# Substitutions in a minibinder against an AcrR family regulator

The target was an AcrR family transcriptional regulator from Pseudoteredinibacter.

Target sequence: MSLDKAVRGRPRSEEVRRAVLDAFVAAAAEEGYERVSIDAVAKSAGVSRSTIYRWYKDKRELLLDASVDIVKGNAFELSDGDFQSLLSRFLKDTFATANHLGQLFTAMMAEAQADEIFAQEVWQRYAKPRRQLLLSILARHPEVYRLSEERIEFILDILFGAIWYRMMSHHAPLDEAFAQQLLITLDQLLRS

Starting binder sequence: SELEELERFLRFMARKAEEYKKQYEEDVKNGYFSEADYSFLKQAYSAYNDLKKKVEEKKKKEQ

Modelled complex:
């Protein structure tokens, strides 16, 4: 299997896209996603309103693209490390992002509850890539190859589910103690 | 056998990497490219290739 056949992307004007996404994230952080207006984002980014609507059908598509950009902007490298060190780094990065910009991600999930088509976009563009990264980390575990595919998918559900439950309910922090419990529990699940 | 389990897991990893590649290529076609997307794709293939090397080495030792 070779990456040579993969197309290296050629986006719409990346400079303009970057300006729009940065303006959106800043506005959402300051006043909350619900109060962000496309007109204000366009003005802040130095582009026309029609330019934004050519690329994004509505505010939800902009929210999704921004959310994806944020989680993928951390170039997480799998070059070195064992399962535990890589999982610890993944959790630390995930928690830092969630603690800083969590309202963006919870807004995305709220929109997904209201619209099944948008939920599929969130799954394809946001959730599946996150699951793939975690799977690449799990592949470093000495026992993972013994598990069925169904079991591995379930373990992915458990880890992300625990994180999302705290993010959505706000009942407990995404902190180091929680990260340690996830690490211990995941290791145990992979050995069973 | 251990080799059979490793080969099954290798096929699973291959399938997941190909699914991500297809989604990435569709995203690029629709204008959703980012350098981070390409980096994640490279990492998925790296994980697969590392496992493939281990499986091939184990096959040689068991011949």
């Amino acid at each position: 299997m070779s990456l040579d056949k993969a197309v290296r992307g050629r986006p719409r004007s990346e400079e303009v896209r970057r300006a729009v996404l940065d303006a959106f994230v800043a506005a959402a952080a300051e006043e909350g996603y619900e109060r962000v207006s496309i007109d204000a984002v366009a003005k802040s980014a130095g582009v026309s309103r029609s330019t934004i609507y050519r690329w994004y059908k509505d505010k939800r598509e902009l929210l999704l693209d921004a959310s994806v950009d944020i989680v993928k902007g951390n170039a997480f490298e799998l070059s070195d490390g064992d399962f535990q060190s890589l999982l610890s780094r993944f959790l630390k990065d995930t928690f830092a992002t969630a603690n800083h910009l969590g309202q963006l991600f919870t807004a995305m999930m709220a929109e997904a509850q209201a619209d099944e088509i948008f939920a599929q976009e969130v799954w394809q563009r946001y959730a599946k890539p996150r699951r793939q990264l975690l799977l690449s980390i799990l592949a470093r575990h000495p026992e993972v190859y013994r598990l069925s595919e169904e079991r591995i998918e379930f373990i992915l559900d458990i880890l992300f589910g625990a994180i999302w439950y705290r993010m959505m309910s706000h009942h407990a922090p995404l902190d180091e103690a929680f990260a340690q419990q996830l690490l211990i529990t995941l290791d145990q699940l992979l050995r069973s | 056998s251990e080799l059979e389990e490793l080969e099954r897991f290798l096929r699973f990893m291959a399938r997941k990497a190909e699914e991500y590649k297809k989604q990435y290529e569709e995203d690029v076609k629709n204008g959703y490219f980012s350098e981070a997307d390409y980096s994640f794709l490279k990492q998925a293939y790296s994980a697969y290739n590392d496992l493939k090397k281990k499986v091939e080495e184990k096959k040689k030792k068991e011949q």

Nothing was measured in a laboratory: the structures were computed, and each effect was judged from the predicted interface.

## 1. p.Phe12Tyr/p.Lys16Glu/p.Tyr20Phe

In binder helix 1, Phe12 lay against target Leu135, Glu149 and Ile152, Lys16 touched target Leu135 and paired with Glu153, and Tyr20 met target Pro129 and Gln132. When this mutant was examined, predicted binding was enhanced over the start, making it the running best.

Tyr12 kept the packing and added a hydrogen bond to target Glu153, while Phe20 retained target Gln132. Glu16, although near the target's acidic Glu149 and Glu153, formed a salt bridge with its Lys128 and hydrogen bonds with its Gln132. The new polar links probably outweighed that repulsion.

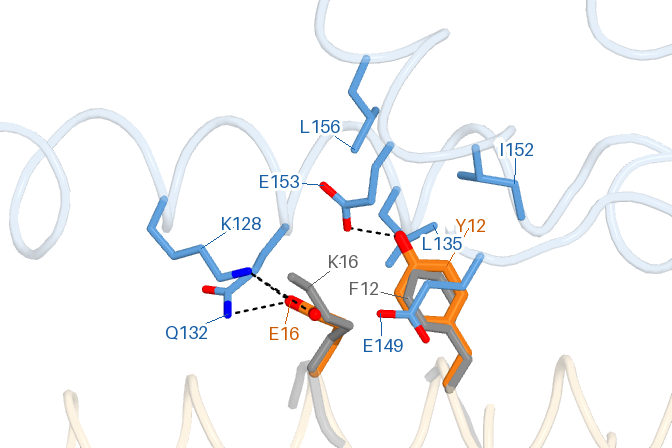
Close-up of p.Phe12Tyr/p.Lys16Glu, with old side chains gray, new ones orange, and target residues, including Lys128, Gln132 and Glu153, blue. Dashes in these pictures mark polar contacts in a single prediction; the description keeps to bonds found in a majority of the models.

## 2. p.Phe33Tyr/p.Phe40Glu/p.Gln43Ala

Phe33 in the binder's loop had no steady partner. In helix 2, Phe40 rested on target Leu78, Gln132, Leu133 and Ser136, and Gln43 hydrogen-bonded to the target backbone at Leu78 and Ser79. Predicted affinity after these substitutions was reduced.

The binder shifted, and the new residues only grazed the target. Replacing an aromatic ring with a carboxylate beside leucines probably cost hydrophobic packing, and alanine could not supply glutamine's hydrogen bonds.

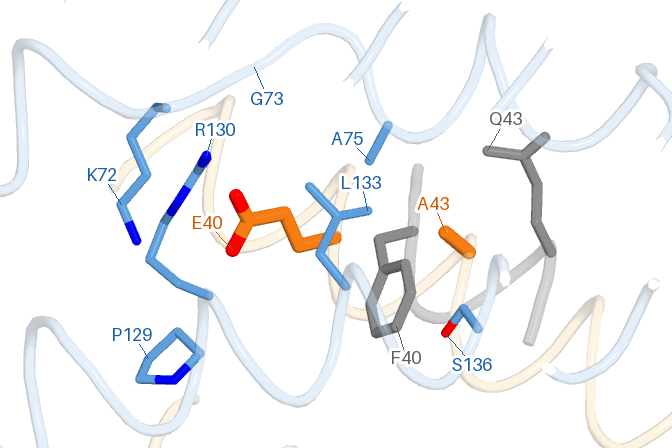
The p.Phe40Glu/p.Gln43Ala sites with target Lys72, Pro129, Leu133 and Ser136.

## 3. p.Glu16Trp/p.Glu19Thr/p.Gln43Ile

Binder Glu16 and Glu19 both paired with target Lys128, while Gln43 bonded to the target loop at Leu78 and Ser79. The substitutions made modelled binding much weaker.

In a shifted pose, Trp16 lay across target Lys128, Arg131, Gln132 and Leu135, Thr19 only brushed Lys128, and Ile43 met target Leu78 and Leu133. Nonpolar bulk apparently could not replace the salt bridges and hydrogen bonds.

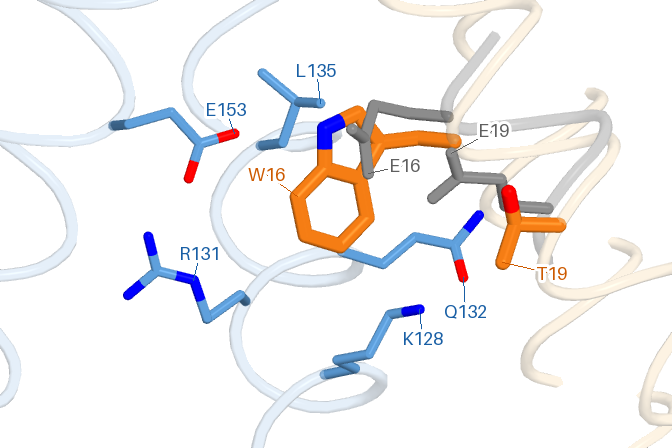
The p.Glu16Trp/p.Glu19Thr sites with target Lys128, Arg131, Gln132 and Leu135.

## 4. p.Phe9Met/p.Glu16Gln/p.Gln43Arg

Binder Phe9, in helix 1, occupied a hydrophobic patch of target Ala139, Val144, Tyr145 and Ile152. Glu16 engaged target Lys128 and Gln132, and Gln43 the target loop. This mutant was predicted to bind far worse.

Met9 reached the same patch, but Gln16 kept only target Leu135, and Arg43 bonded instead to the backbone of target Asn74. Losing the polar links of Glu16 was a plausible cause, though flexible methionine may also have fitted less well than a ring.

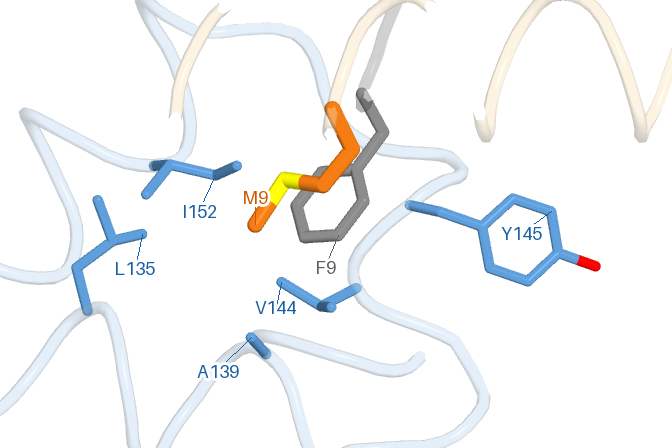
The p.Phe9Met site with target Ala139, Val144, Tyr145 and Ile152.

## 5. p.Glu5Leu/p.Met13Asn/p.Arg15Asn/p.Phe40His

Binder Glu5 and Arg15 formed salt bridges with target Arg146 and Glu149, respectively. Met13 touched target Leu135 and Ala139, and Phe40 the surface around target Leu133. On examination, computed binding was greatly diminished.

The mutant could not be placed reliably, so its contacts were unknown. Removing charged partners while making hydrophobic positions polar probably undermined both helices' hold.

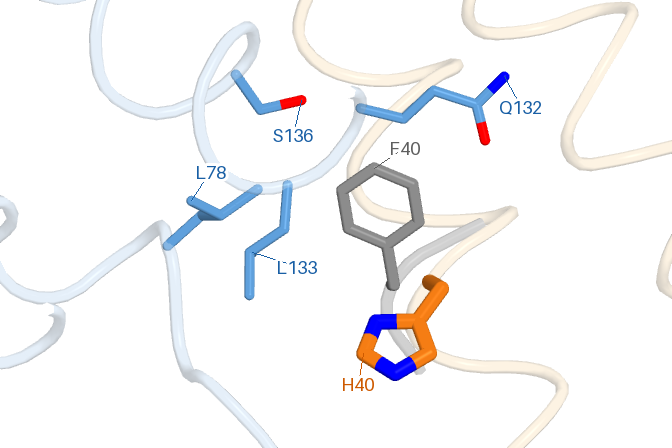
The p.Phe40His site, overlaid on the earlier pose, with target Leu78, Gln132, Leu133 and Ser136.

## 6. p.Met13Leu/p.Ala17Phe/p.Phe33Tyr

Binder Met13 contacted target Leu135 and Ala139, whereas Ala17, a helical turn away, and loop residue Phe33 lacked steady contacts. Predicted affinity after the substitutions was improved, and this mutant became the running best.

Leu13 preserved methionine's contacts, Phe17 reached target Leu135 and Ser136, and Tyr33 remained unengaged. Elsewhere, binder Ser46 and Asp50 gained polar links to target Arg140. A broader hydrophobic face on helix 1 may have helped, although no substitution was tested alone.

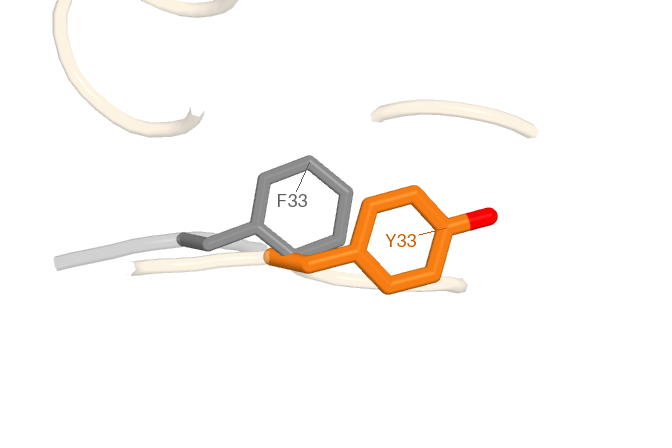
The p.Phe33Tyr site, with no target residue close enough to draw.

## 7. p.Tyr12Leu/p.Leu13Tyr/p.Glu19Gln

Binder Tyr12 hydrogen-bonded to target Glu153 and touched Ile152 beside it, Leu13 met target Leu135 and Ala139, and Glu19 paired with target Lys128. The substitutions made predicted binding weaker.

The pose moved. Leu12 lost target Ile152 and Glu153, Tyr13 left target Ala139 for Gln132 and Ser136, and Gln19 had no steady partner. Position 12 probably needed tyrosine's reach and hydroxyl, and the larger ring at 13 may have displaced the helix.

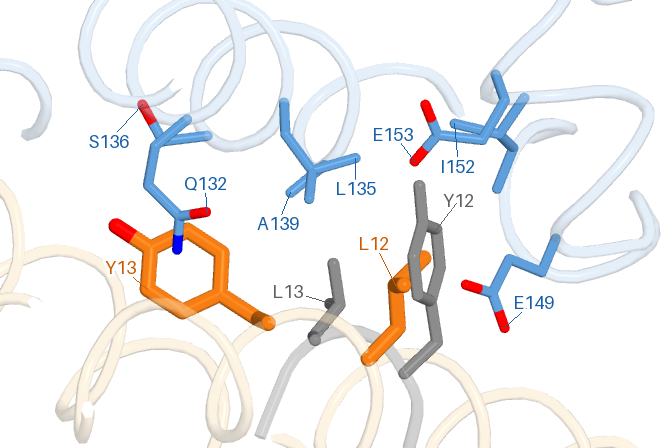
The p.Tyr12Leu/p.Leu13Tyr sites with target Gln132, Leu135, Ile152 and Glu153.

## 8. p.Glu2Met/p.Glu5Met/p.Tyr12His

Along binder helix 1, Glu2 hydrogen-bonded to target Tyr145, Glu5 paired with target Arg146, and Tyr12 bonded to target Glu153. The resulting binder was computed to bind far worse.

All the new side chains retained their packing partners but lost these polar links. This suggested that packing alone was insufficient here, with histidine perhaps too short to reach target Glu153.

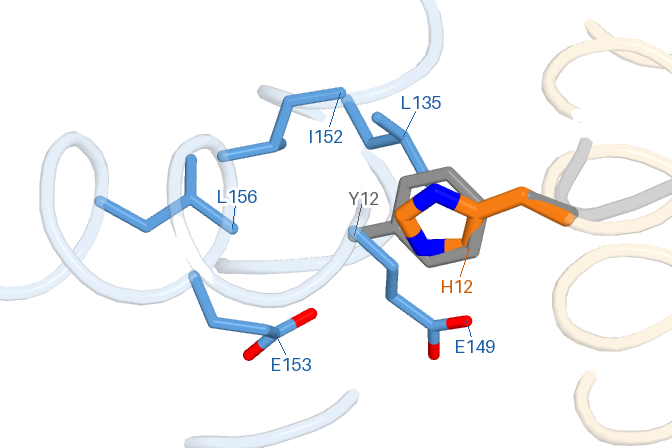
The p.Tyr12His site with target Leu135, Glu149, Ile152 and Glu153.

## 9. p.Glu2Asp/p.Gln43Glu/p.Ser46Glu

Binder Glu2, Gln43 and Ser46 hydrogen-bonded to target Tyr145, Ser136 and Arg140, respectively. When the mutant was examined, predicted binding was essentially unaffected, and the substitutions were not kept.

Asp2 retained target Tyr145 and added a salt bridge to Arg146. Glu43 bonded to the backbone of target Leu78 but approached its acidic neighbor Glu77, and both Glu46 and Asp50 lacked links to target Arg140. Gains and losses may have cancelled.

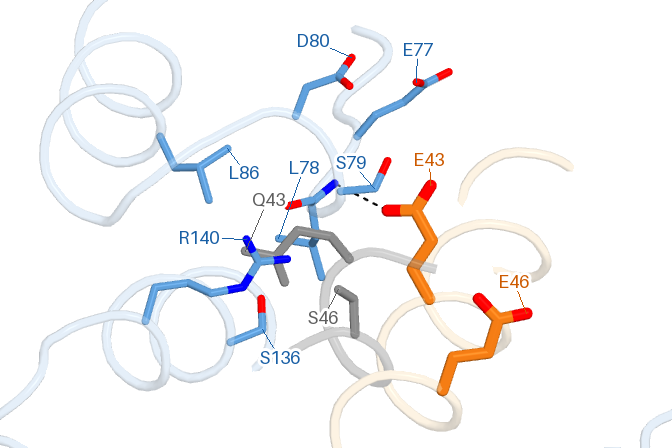
The p.Gln43Glu/p.Ser46Glu sites with target Glu77, Leu78, Ser136 and Arg140.

## 10. p.Leu13Met/p.Ala47Lys/p.Asp50Asn

Binder Leu13 touched target Leu135 and Ala139. In helix 2, Ala47 lay against target Arg140, with which Asp50 formed a salt bridge. Modelled affinity after these substitutions was reduced.

Met13 kept only target Ala139, Asn50 disengaged, and Lys47 placed a positive charge beside target Arg140. Mutant 9 had lost the same salt bridge without net harm, so repulsion or poorer packing probably contributed.

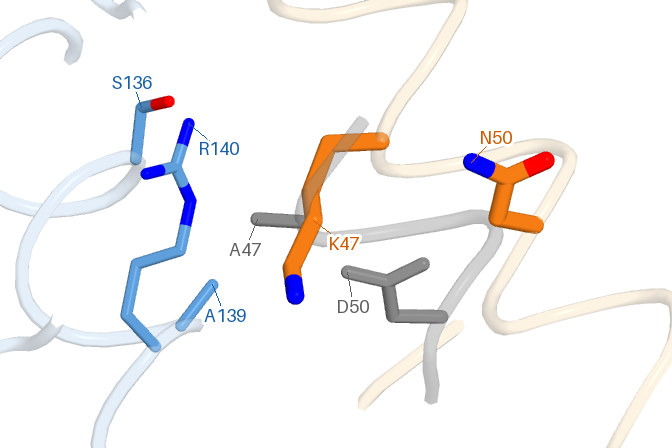
The p.Ala47Lys/p.Asp50Asn sites with target Ser136, Ala139 and Arg140.

## 11. p.Leu6Lys/p.Phe9Tyr/p.Glu16Arg

Binder Leu6 leaned on target Tyr145, Phe9 filled the adjoining hydrophobic patch, and Glu16 hydrogen-bonded to target Gln132. The substitutions made computed binding much weaker.

Lys6 still touched target Tyr145, but Tyr9 and Leu13 both lost target Ala139. Arg16 exchanged the bonds to target Gln132 for a salt bridge with Glu153. The patch may have tolerated added polarity poorly, and the new charge pair apparently did not compensate.

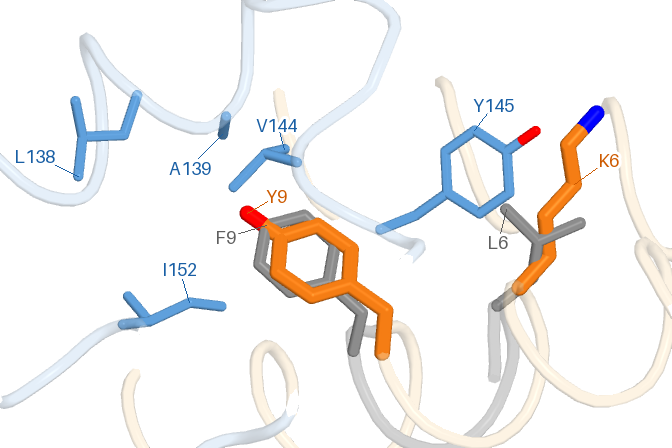
The p.Leu6Lys/p.Phe9Tyr sites with target Ala139, Val144, Tyr145 and Ile152.

## 12. p.Glu16His/p.Phe17Asn/p.Ser39Arg/p.Gln43Arg

Binder Glu16 bonded to target Gln132, Phe17 covered target Leu135 and Ser136, Ser39 grazed target Phe76 and Glu77, and Gln43 bonded to target Ser136. This mutant was predicted to bind far worse.

His16 hydrogen-bonded to target Glu153, Arg39 paired with target Glu77, and Arg43 reached the backbone of target Leu78, but Asn17 had no steady contact. The new polar links probably could not offset losing the ring and the original side-chain bonds.

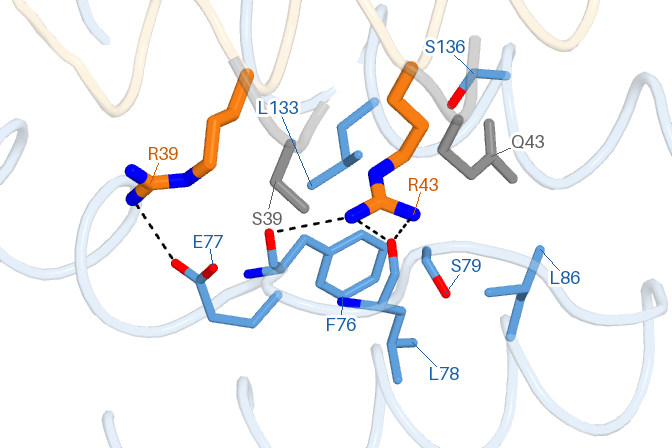
The p.Ser39Arg/p.Gln43Arg sites with target Phe76, Glu77, Leu78 and Ser136.

## 13. p.Asp27Asn/p.Tyr32Lys/p.Asp37Leu/p.Ala44Leu

Binder Asp27 had no steady partner, and loop residue Tyr32 skimmed target Glu14 and Arg17. In helix 2, Asp37 paired with target Lys72, and Ala44 scarcely reached target Ser136. On examination, predicted binding was enhanced, and this mutant became the running best.

Leu37 settled against target Val68 and Pro129, and Leu44 against target Ser136. Asn27 brushed target Arg125, which Lys32 contacted despite their like charges, and Phe17 switched to target Met1 and Leu3. Added packing by the leucines plausibly outweighed the lost salt bridge, although their effects were not isolated.

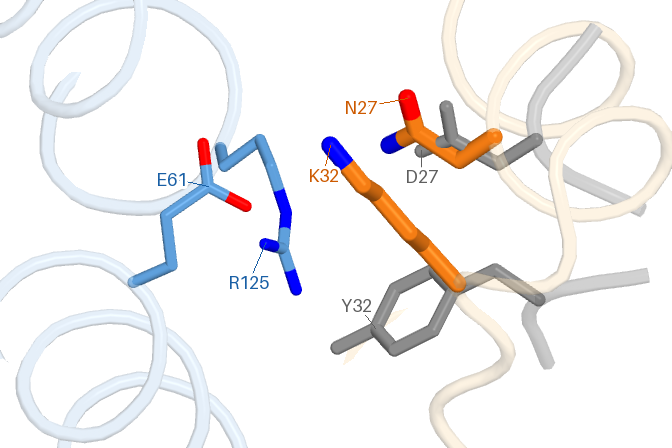
The p.Asp27Asn/p.Tyr32Lys sites, with the old binder overlaid on the new pose, beside target Glu61 and Arg125.

## 14. p.Glu2Ala/p.Lys42Glu/p.Tyr45Asn

Binder Glu2 bonded to target Tyr145. In helix 2, Lys42 touched target Leu3, and Tyr45 covered target Met1, Ser2 and Leu3. Predicted affinity after these substitutions was sharply reduced.

No dependable pose emerged. The smaller or oppositely charged side chains may have released the target's N-terminus, while alanine removed a hydrogen bond from helix 1.

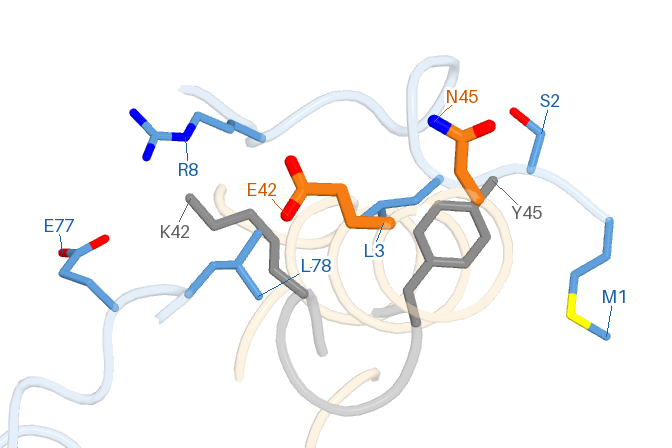
The p.Lys42Glu/p.Tyr45Asn sites, overlaid on the earlier pose, with target Met1, Ser2 and Leu3.

## 15. p.Leu6Asn/p.Ala14Ile/p.Phe20Thr/p.Ala47Asp

Binder Leu6 met target Tyr145, Ala14 grazed target Met1, Phe20 rested on target Pro129 and Gln132, and Ala47 touched target Ser136. The substitutions made modelled binding much weaker.

The binder's placement was uncertain, leaving no contacts to explain the result. Polar replacements at 6, 20 and 47 may have eroded nonpolar packing.

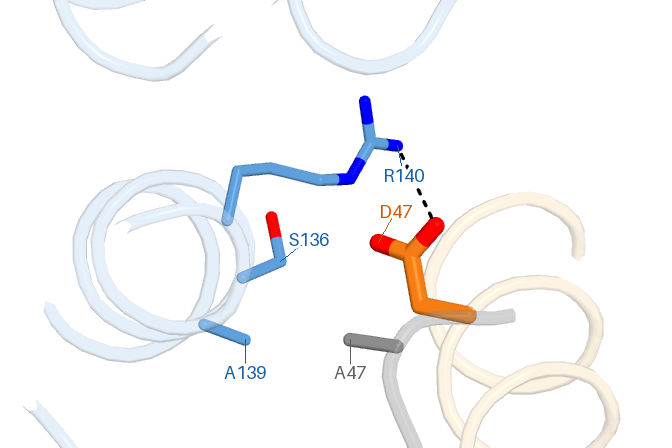
The p.Ala47Asp site with target Ser136, Ala139 and Arg140.

## 16. p.Lys21Glu/p.Tyr33Phe/p.Glu35Lys/p.Lys42Arg

Binder Lys21 lightly touched target Ser2 and Ala6, and Glu35 brushed target Arg8. Tyr33 now lay on target Arg8, Gly9 and Pro11, and Lys42 on target Leu3. This mutant was predicted to bind far worse.

Without a reliable pose, the cause remained unclear. The charge reversals may have disturbed the binder's helices or their fit to the target's N-terminal segment.

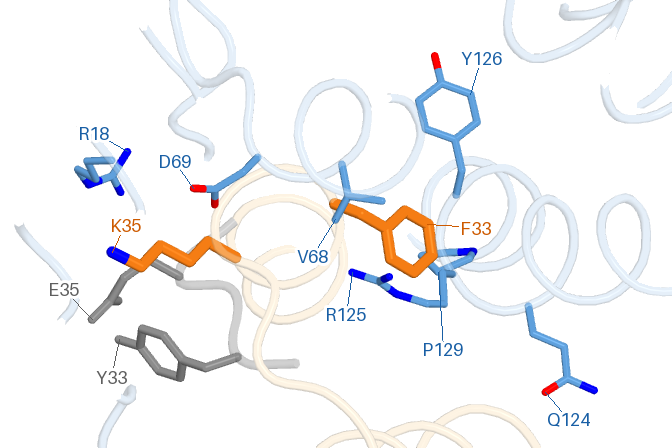
The p.Tyr33Phe/p.Glu35Lys sites, overlaid on the earlier pose, with target Val68, Asp69, Arg125 and Pro129.

## 17. p.Glu2Phe/p.Glu5Pro/p.Phe9His/p.Tyr12Val

Binder Glu2, Glu5 and Phe9 gathered around target Tyr145, while Tyr12 bonded to target Glu153. When this mutant was examined, computed binding was greatly diminished.

The complex could not be modelled with confidence. Proline probably disrupted helix 1, and histidine and valine were unlikely to reproduce the packing and hydrogen bonding of the rings they replaced.

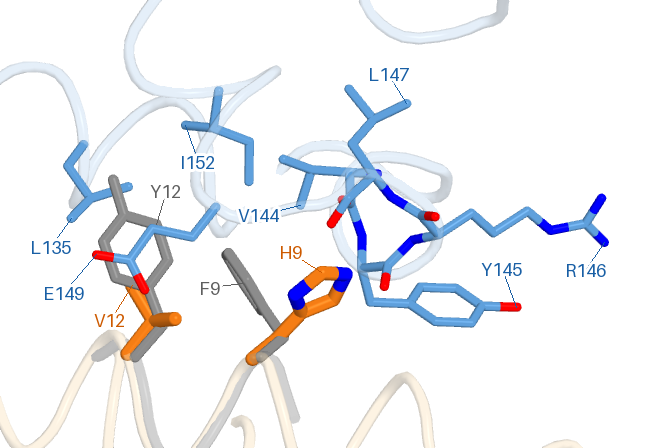
The p.Phe9His/p.Tyr12Val sites, overlaid on the earlier pose, with target Leu135, Val144, Tyr145 and Ile152.

## Overall best design

Mutant 13, which also carried the substitutions of mutants 1 and 6, was best overall. It was predicted to bind far better than the start, with a confidently modelled interface.

Final binder sequence: SELEELERFLRYLAREFEEFKKQYEENVKNGKYSEALYSFLKQLYSAYNDLKKKVEEKKKKEQ

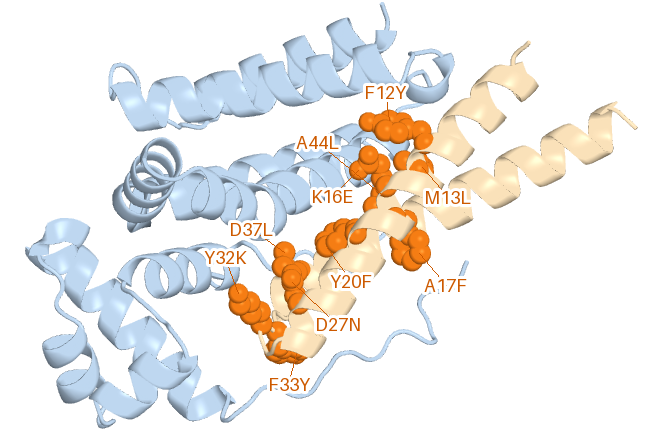
The whole final complex, with the target pale blue, the binder pale orange and side chains that differ from the start as orange spheres.

## What the predictions favored

Because substitutions were always combined, preferences at single positions were inferred. On binder helix 1, the predictions favored a hydrophobic stripe of Leu6, Phe9 and Leu13 against target Leu135, Ala139, Val144, Tyr145 and Ile152, extended by rings at binder positions 17 and 20. Polar partners flanked it: Tyr12 for target Glu153, Glu16 for target Lys128 and Gln132, and an acidic residue at position 2 for target Tyr145.

On binder helix 2, they favored nonpolar Leu37, Phe40 and Leu44 along target Val68, Pro129, Leu133 and Ser136, with glutamine or glutamate at binder position 43. Binder Tyr45 and loop residue Tyr33 supplied rings for the target's N-terminal segment.

The predictions argued against more polar side chains at binder positions 6, 9, 13, 17 and 40, replacing Tyr12 or Glu16, and placing a charge at position 47. New salt bridges did not rescue mutants that gave up the central packing and hydrogen bonds.